A binder for this site on the tRNA(fMet)-specific endonuclease VapC, from Caulobacteraceae, faced a mixed chemical problem. The largely helical surface placed leucines, valines and alanines beside aspartates and arginines. Covering nonpolar groups is generally favorable, but taking water away from neighboring charges has a cost.

The target sequence: MLDTNVAIHLRDGDAVIDARVDALSPPLLLSIVSRVELEADLGRLDASAGDRRARLNALLDAVPVLPFGSAEAQTYRAIIETCGFSRRKVLDRMIAAQAITAGATLVTRNGDDFRDIPGLKLLEW

The starting minibinder, 82 residues long: SAREAFERFAERVLAHVREGRASAREAERAVRALEEQARSRRSRGFVELELGGKVFALLFLGMSREEFREFAEELIRRLRAL

All structures and outcomes here were predicted by computation, and none was tested experimentally. A script made each design by mutating the best one so far, called the parent sequence.

## Design 1: V55Y, F56V and A57D

Three mutations fell together on the binder's second strand. V55 had rested on target A54, F56 had grazed it, and A57 had lain against target A54 and R55. Against the parent sequence, predicted binding was far weaker. No reliable bound arrangement emerged, and the mutations were dropped. Crowding or a buried charge may have been responsible, but no single mutation could be blamed.

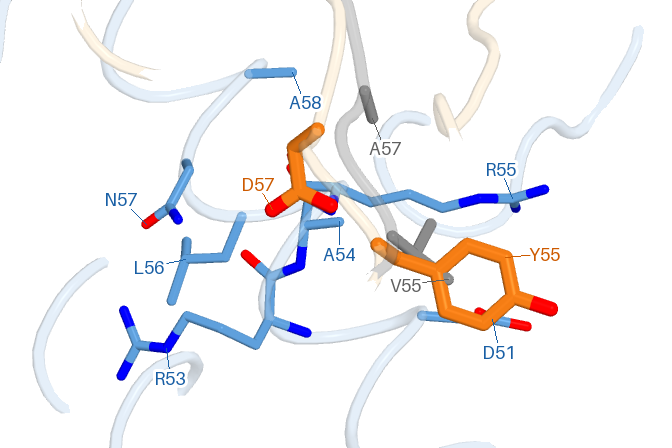
Binder A57D and V55Y, laid onto the parent's pose near target D51, A54 and R55, with old side chains gray, new ones orange and target residues blue. Here and below, any dashes link polar atoms that lie close in one sampled model; the text follows the consensus of the predictions, so the two can differ.

## Design 2: E48A

Binder E48, on the first strand, had formed a salt bridge with target R55 while sitting near the like charge of target D51. Predicted affinity for E48A was compromised. The complex could not be modelled with confidence, plausibly because alanine offered the arginine no countercharge. Glutamate stayed.

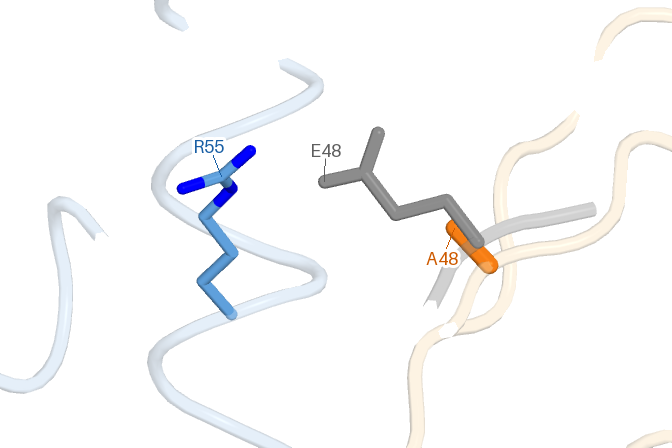
Binder E48A beside target R55.

## Design 3: L59I

On the second strand, binder L59 had covered a nonpolar patch formed by the target's A58, L59 and A62. The L59I variant's computed affinity sank far below that of the parent sequence. The binder found no dependable placement, and leucine was retained. Isoleucine branches closer to the backbone, so the difficulty was probably one of shape.

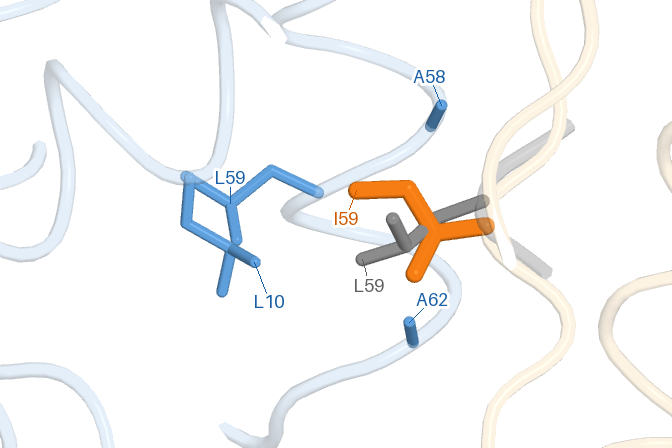
Binder L59I with target L10, A58, L59 and A62.

## Design 4: L59M

The same binder leucine, over the same patch, became methionine. With L59M in place, the target was predicted to be engaged about as well as by the parent sequence, which was kept. Methionine preserved the contacts with target A58, L59 and A62, although binder R44 no longer leaned on target D22. Its flexible, unbranched chain apparently fitted where isoleucine had not.

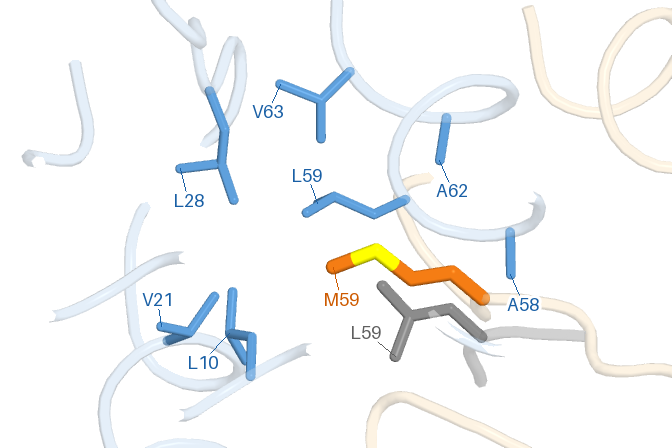
Binder L59M among target residues including A58, L59, A62 and V63.

## Design 5: G62K

Binder G62, in a loop, had made no lasting contact with the target. The G62K design was predicted to bind more tightly and became the parent sequence. K62 formed a backbone hydrogen bond to target D22 and hydrogen bonds to the backbone of target D22 and L24. These probably anchored a previously idle position.

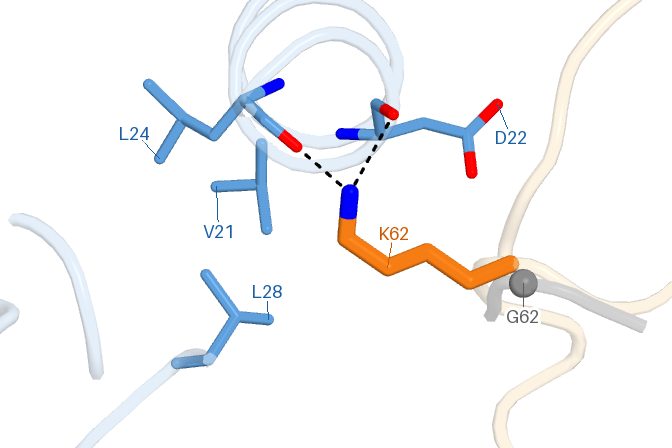
Binder G62K near target V21, D22, L24 and L28.

## Design 6: A57L

Leucine replaced binder A57, the second-strand residue that had nestled against target A54 and R55. Compared with the parent sequence, modelled binding was far weaker. No credible complex was obtained, and alanine was kept. The likely reason was that the strand lay too close to the target helix to admit much more than a methyl group.

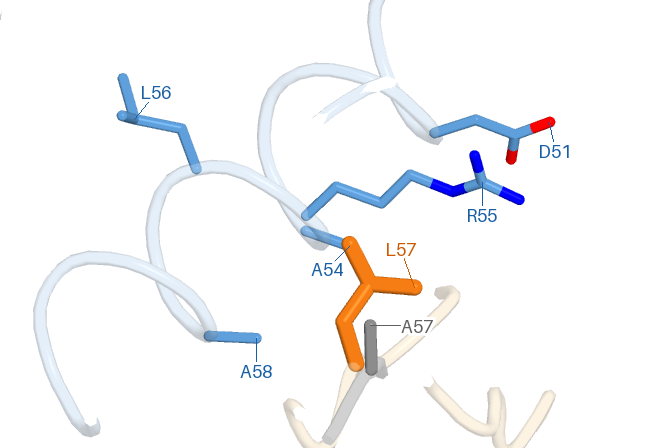
Binder A57L, laid onto the parent's pose near target A54, R55 and A58.

## Design 7: F71A

Binder F71, in the third helix, had no consistent target partner. Expected affinity for F71A was reduced, and the mutation was discarded. Alanine had no partner either, but binder L61 lost contact with target V21, and binder K62 lost its backbone hydrogen bond to target D22. The ring may have supported that loop from within the binder.

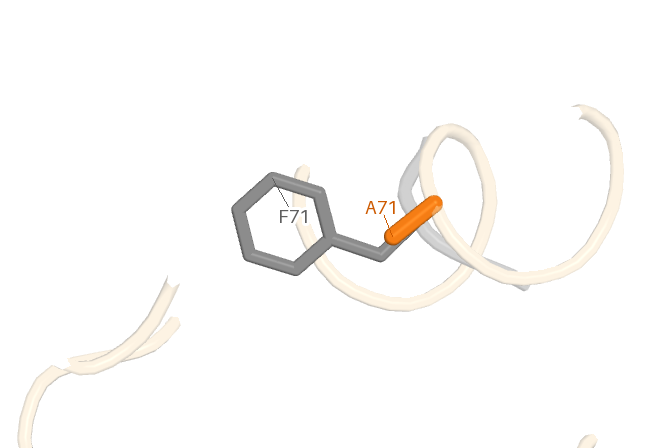
Binder F71A, with no target residue close enough to draw.

## Design 8: E48Y

Binder E48, still paired with target R55, was changed to tyrosine. The variant's predicted affinity fell far below that of the parent sequence, and it was set aside. Its position on the target was uncertain. Like alanine, tyrosine removed the negative charge, and its bulk may have added a further penalty.

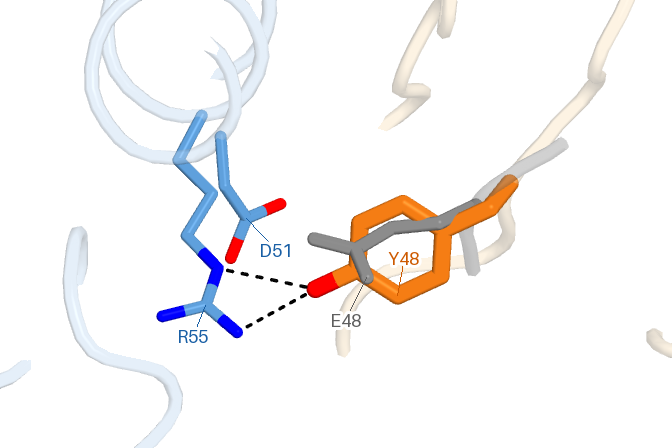
Binder E48Y with target D51 and R55.

## Design 9: V55K, L59M and A72K

Binder V55 had touched target A54, and binder L59 had met target L10, A58, L59 and A62. Binder A72, in the third helix, had no stable contact. With all three mutations in place, the target was engaged better in the prediction, and this became the parent sequence.

Binder K55 lay against target D51 and formed a salt bridge with it, M59 kept the leucine's contacts, and K72 remained unengaged. Binder G45 also gained a backbone hydrogen bond to target D18. Since L59M alone had changed little, the salt bridge was a plausible cause, though it was never isolated.

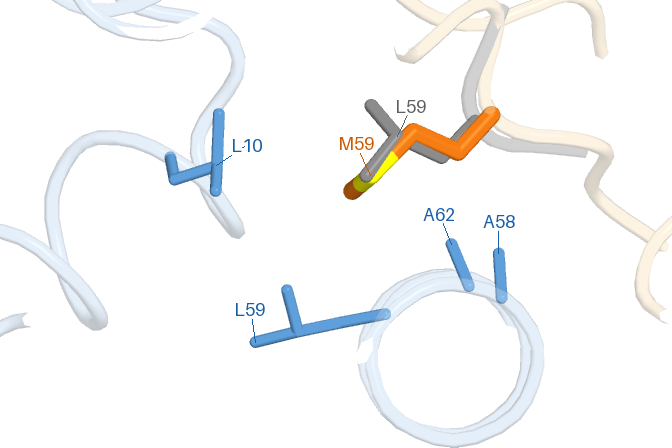
Binder L59M against target L10, A58, L59 and A62.

## Design 10: E48D

This mutation shortened binder E48, which had bridged to target R55 while lying close to target D51. The design was computed to bind more tightly than the parent sequence and replaced it. D48 kept the salt bridge without the close approach to D51, probably easing repulsion. Binder K55 reached target G50, and binder K62 hydrogen-bonded to the backbone of target V21. Contacts from binder R12 to target N57 and binder M59 to target L10 were lost.

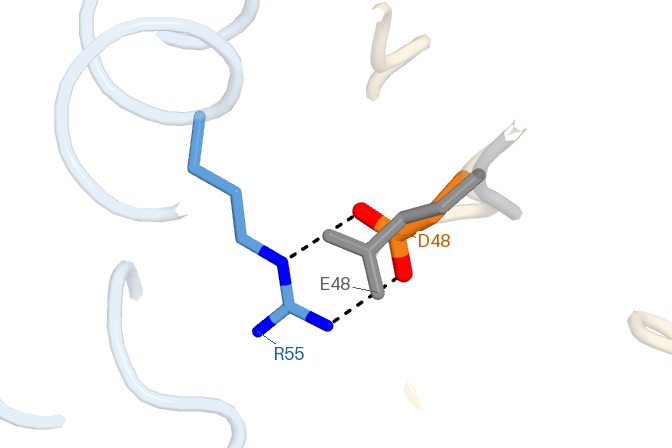
Binder E48D beside target R55.

## Design 11: E36R

The charge was reversed at binder E36, a second-helix residue with no persistent target contact. Relative to the parent sequence, predicted binding was about equivalent, and the mutation was not kept. R36 also found no partner, which probably explained the indifference. Elsewhere, binder R12 regained target N57, while binder K62 slipped off target L28.

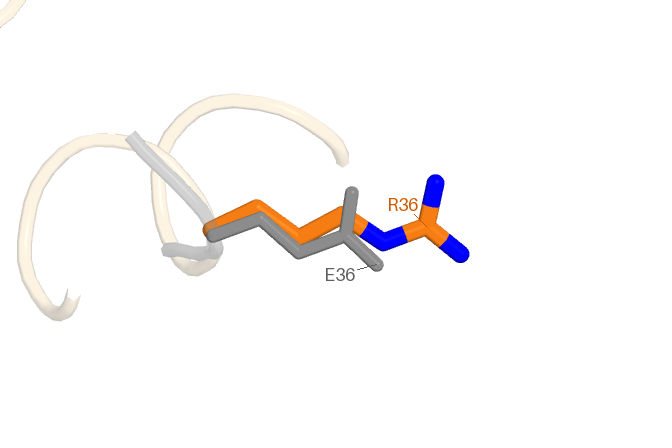
Binder E36R, with no target residue near enough to show.

## Design 12: K55M and L61V

Binder K55 had touched target G50 and paired with target D51, while the binder's loop residue L61 had rested on target D18, V21 and D22. Modelled affinity for the pair was compromised, and neither was retained. M55 still touched G50 and D51 but could not form a salt bridge, and the shorter V61 missed D18. Binder S43 lost target A15, and binder K62 lost its hydrogen bond to target V21. Either mutation could have caused the decline.

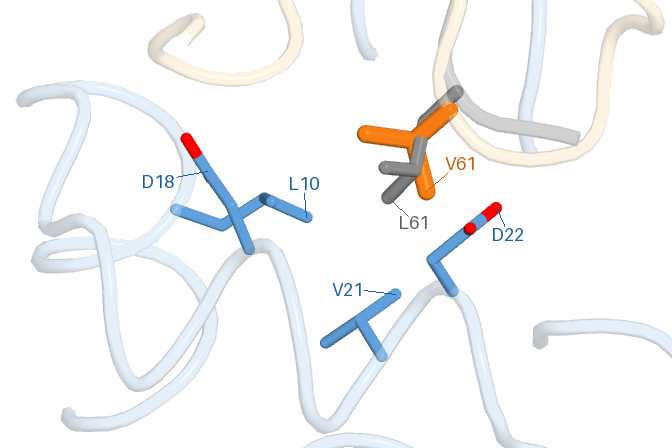
Binder L61V near target L10, D18, V21 and D22.

## Design 13: F9T

Binder F9, in the first helix, had only brushed target D61. The F9T variant's expected affinity dropped below that of the parent sequence, so phenylalanine stayed. Threonine made no lasting contact. Binder S1 gained a backbone hydrogen bond with target A62, but binder S43 and M59 lost target A15 and V63, respectively. The ring may have helped position the helix within the binder.

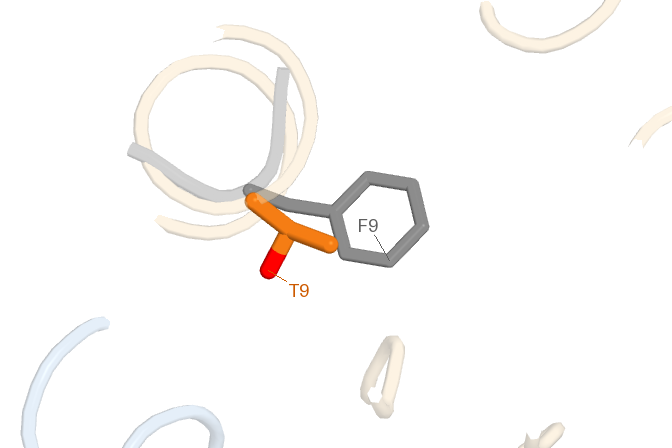
Binder F9T, with no target residue within drawing range.

## Design 14: A57I

Binder A57, still against target A54 and R55, became isoleucine. With A57I in place, predicted engagement was far worse than with the parent sequence, and the mutation was rejected. I57 touched target A54 and A58 but not R55. Binder D48 lost its salt bridge to target R55, and binder K55 and S43 lost target G50 and A15, respectively. As with leucine, added bulk probably kept the strands from seating closely.

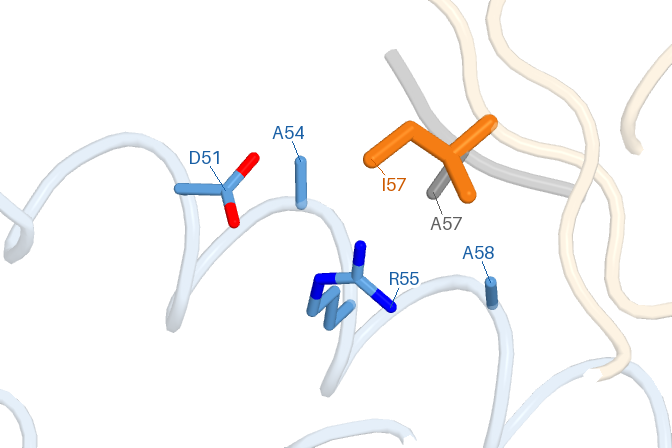
Binder A57I with target D51, A54, R55 and A58.

## Design 15: L61H

Histidine replaced binder L61, which had contacted target D18, V21 and D22. The design was predicted to bind much like the parent sequence, which stood. H61 touched target L10, D18 and V21 and hydrogen-bonded to D18, which also gained a salt bridge from binder R41. However, binder K62 lost its hydrogen bonds with target D22, so gains and losses may have cancelled.

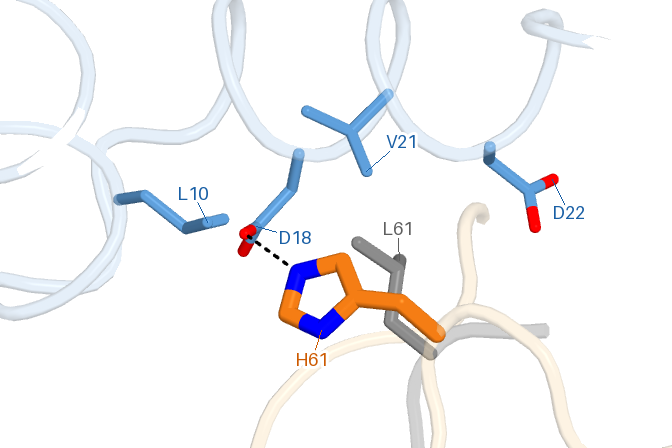
Binder L61H near target L10, D18, V21 and D22.

## Design 16: E4A and F60V

Neither binder E4, in the first helix, nor binder F60, in a loop, had held a regular target contact. Against the parent sequence, computed binding was stronger, and both mutations were kept. A4 just grazed target D61, and V60 remained unengaged. Binder R12 regained target N57, while binder M59 lost target A58. Removing an acid near D61 may have helped, but the contacts did not clearly explain the gain, and neither mutation was tried alone.

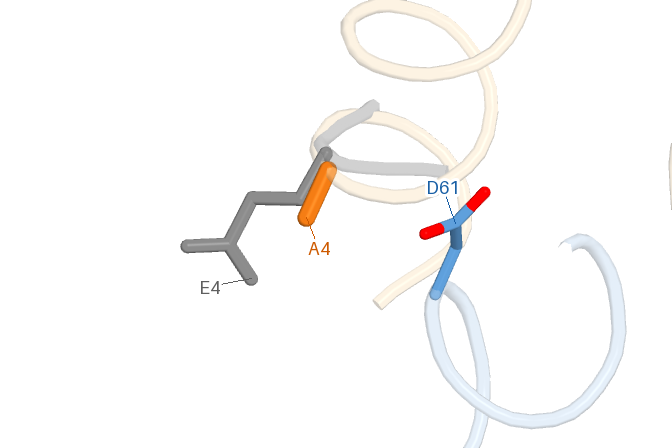
Binder E4A near target D61.

## What the target asked of a binder

Design 16 was the best overall. It carried E4A, E48D, V55K, L59M, F60V, G62K and A72K, and was predicted to bind far better than the start, with a confidently modelled interface.

Its sequence: SARAAFERFAERVLAHVREGRASAREAERAVRALEEQARSRRSRGFVDLELGGKKFALMVLKMSREEFREFKEELIRRLRAL

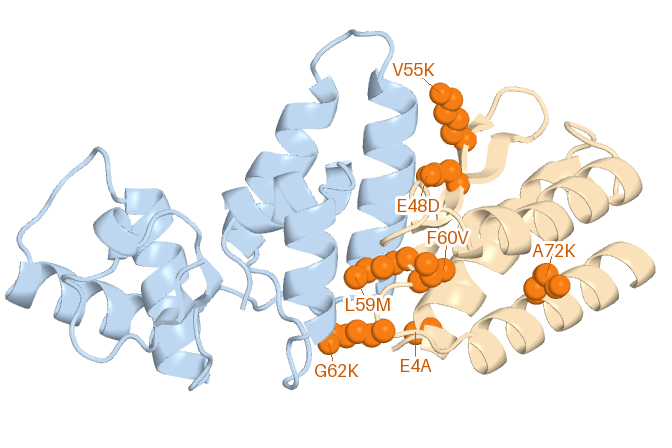
The final complex, with the target pale blue, the binder pale orange and side chains that differ from the start as orange spheres.

The predictions favored a close-fitting nonpolar center. Binder F46 lay against target R11, R55 and A58, a small alanine at binder position 57 met target A54 and R55, and methionine or leucine at binder position 59 covered the patch around target L59 and A62.

Around that center they favored matched polar groups: an acid at binder position 48, preferably aspartate, for target R55; lysine at binder position 62 for the backbone around target D22; and, less certainly, lysine at binder position 55 for target D51. Leucine and histidine served about equally at binder position 61. Binder A5, R8 and R12 met target D61, although these, like F46, were never varied.

The predictions argued against enlarging binder position 57, placing isoleucine at 59, removing the charge at 48, or trimming the binder's F9 and F71, even though those rings made little or no contact with the target.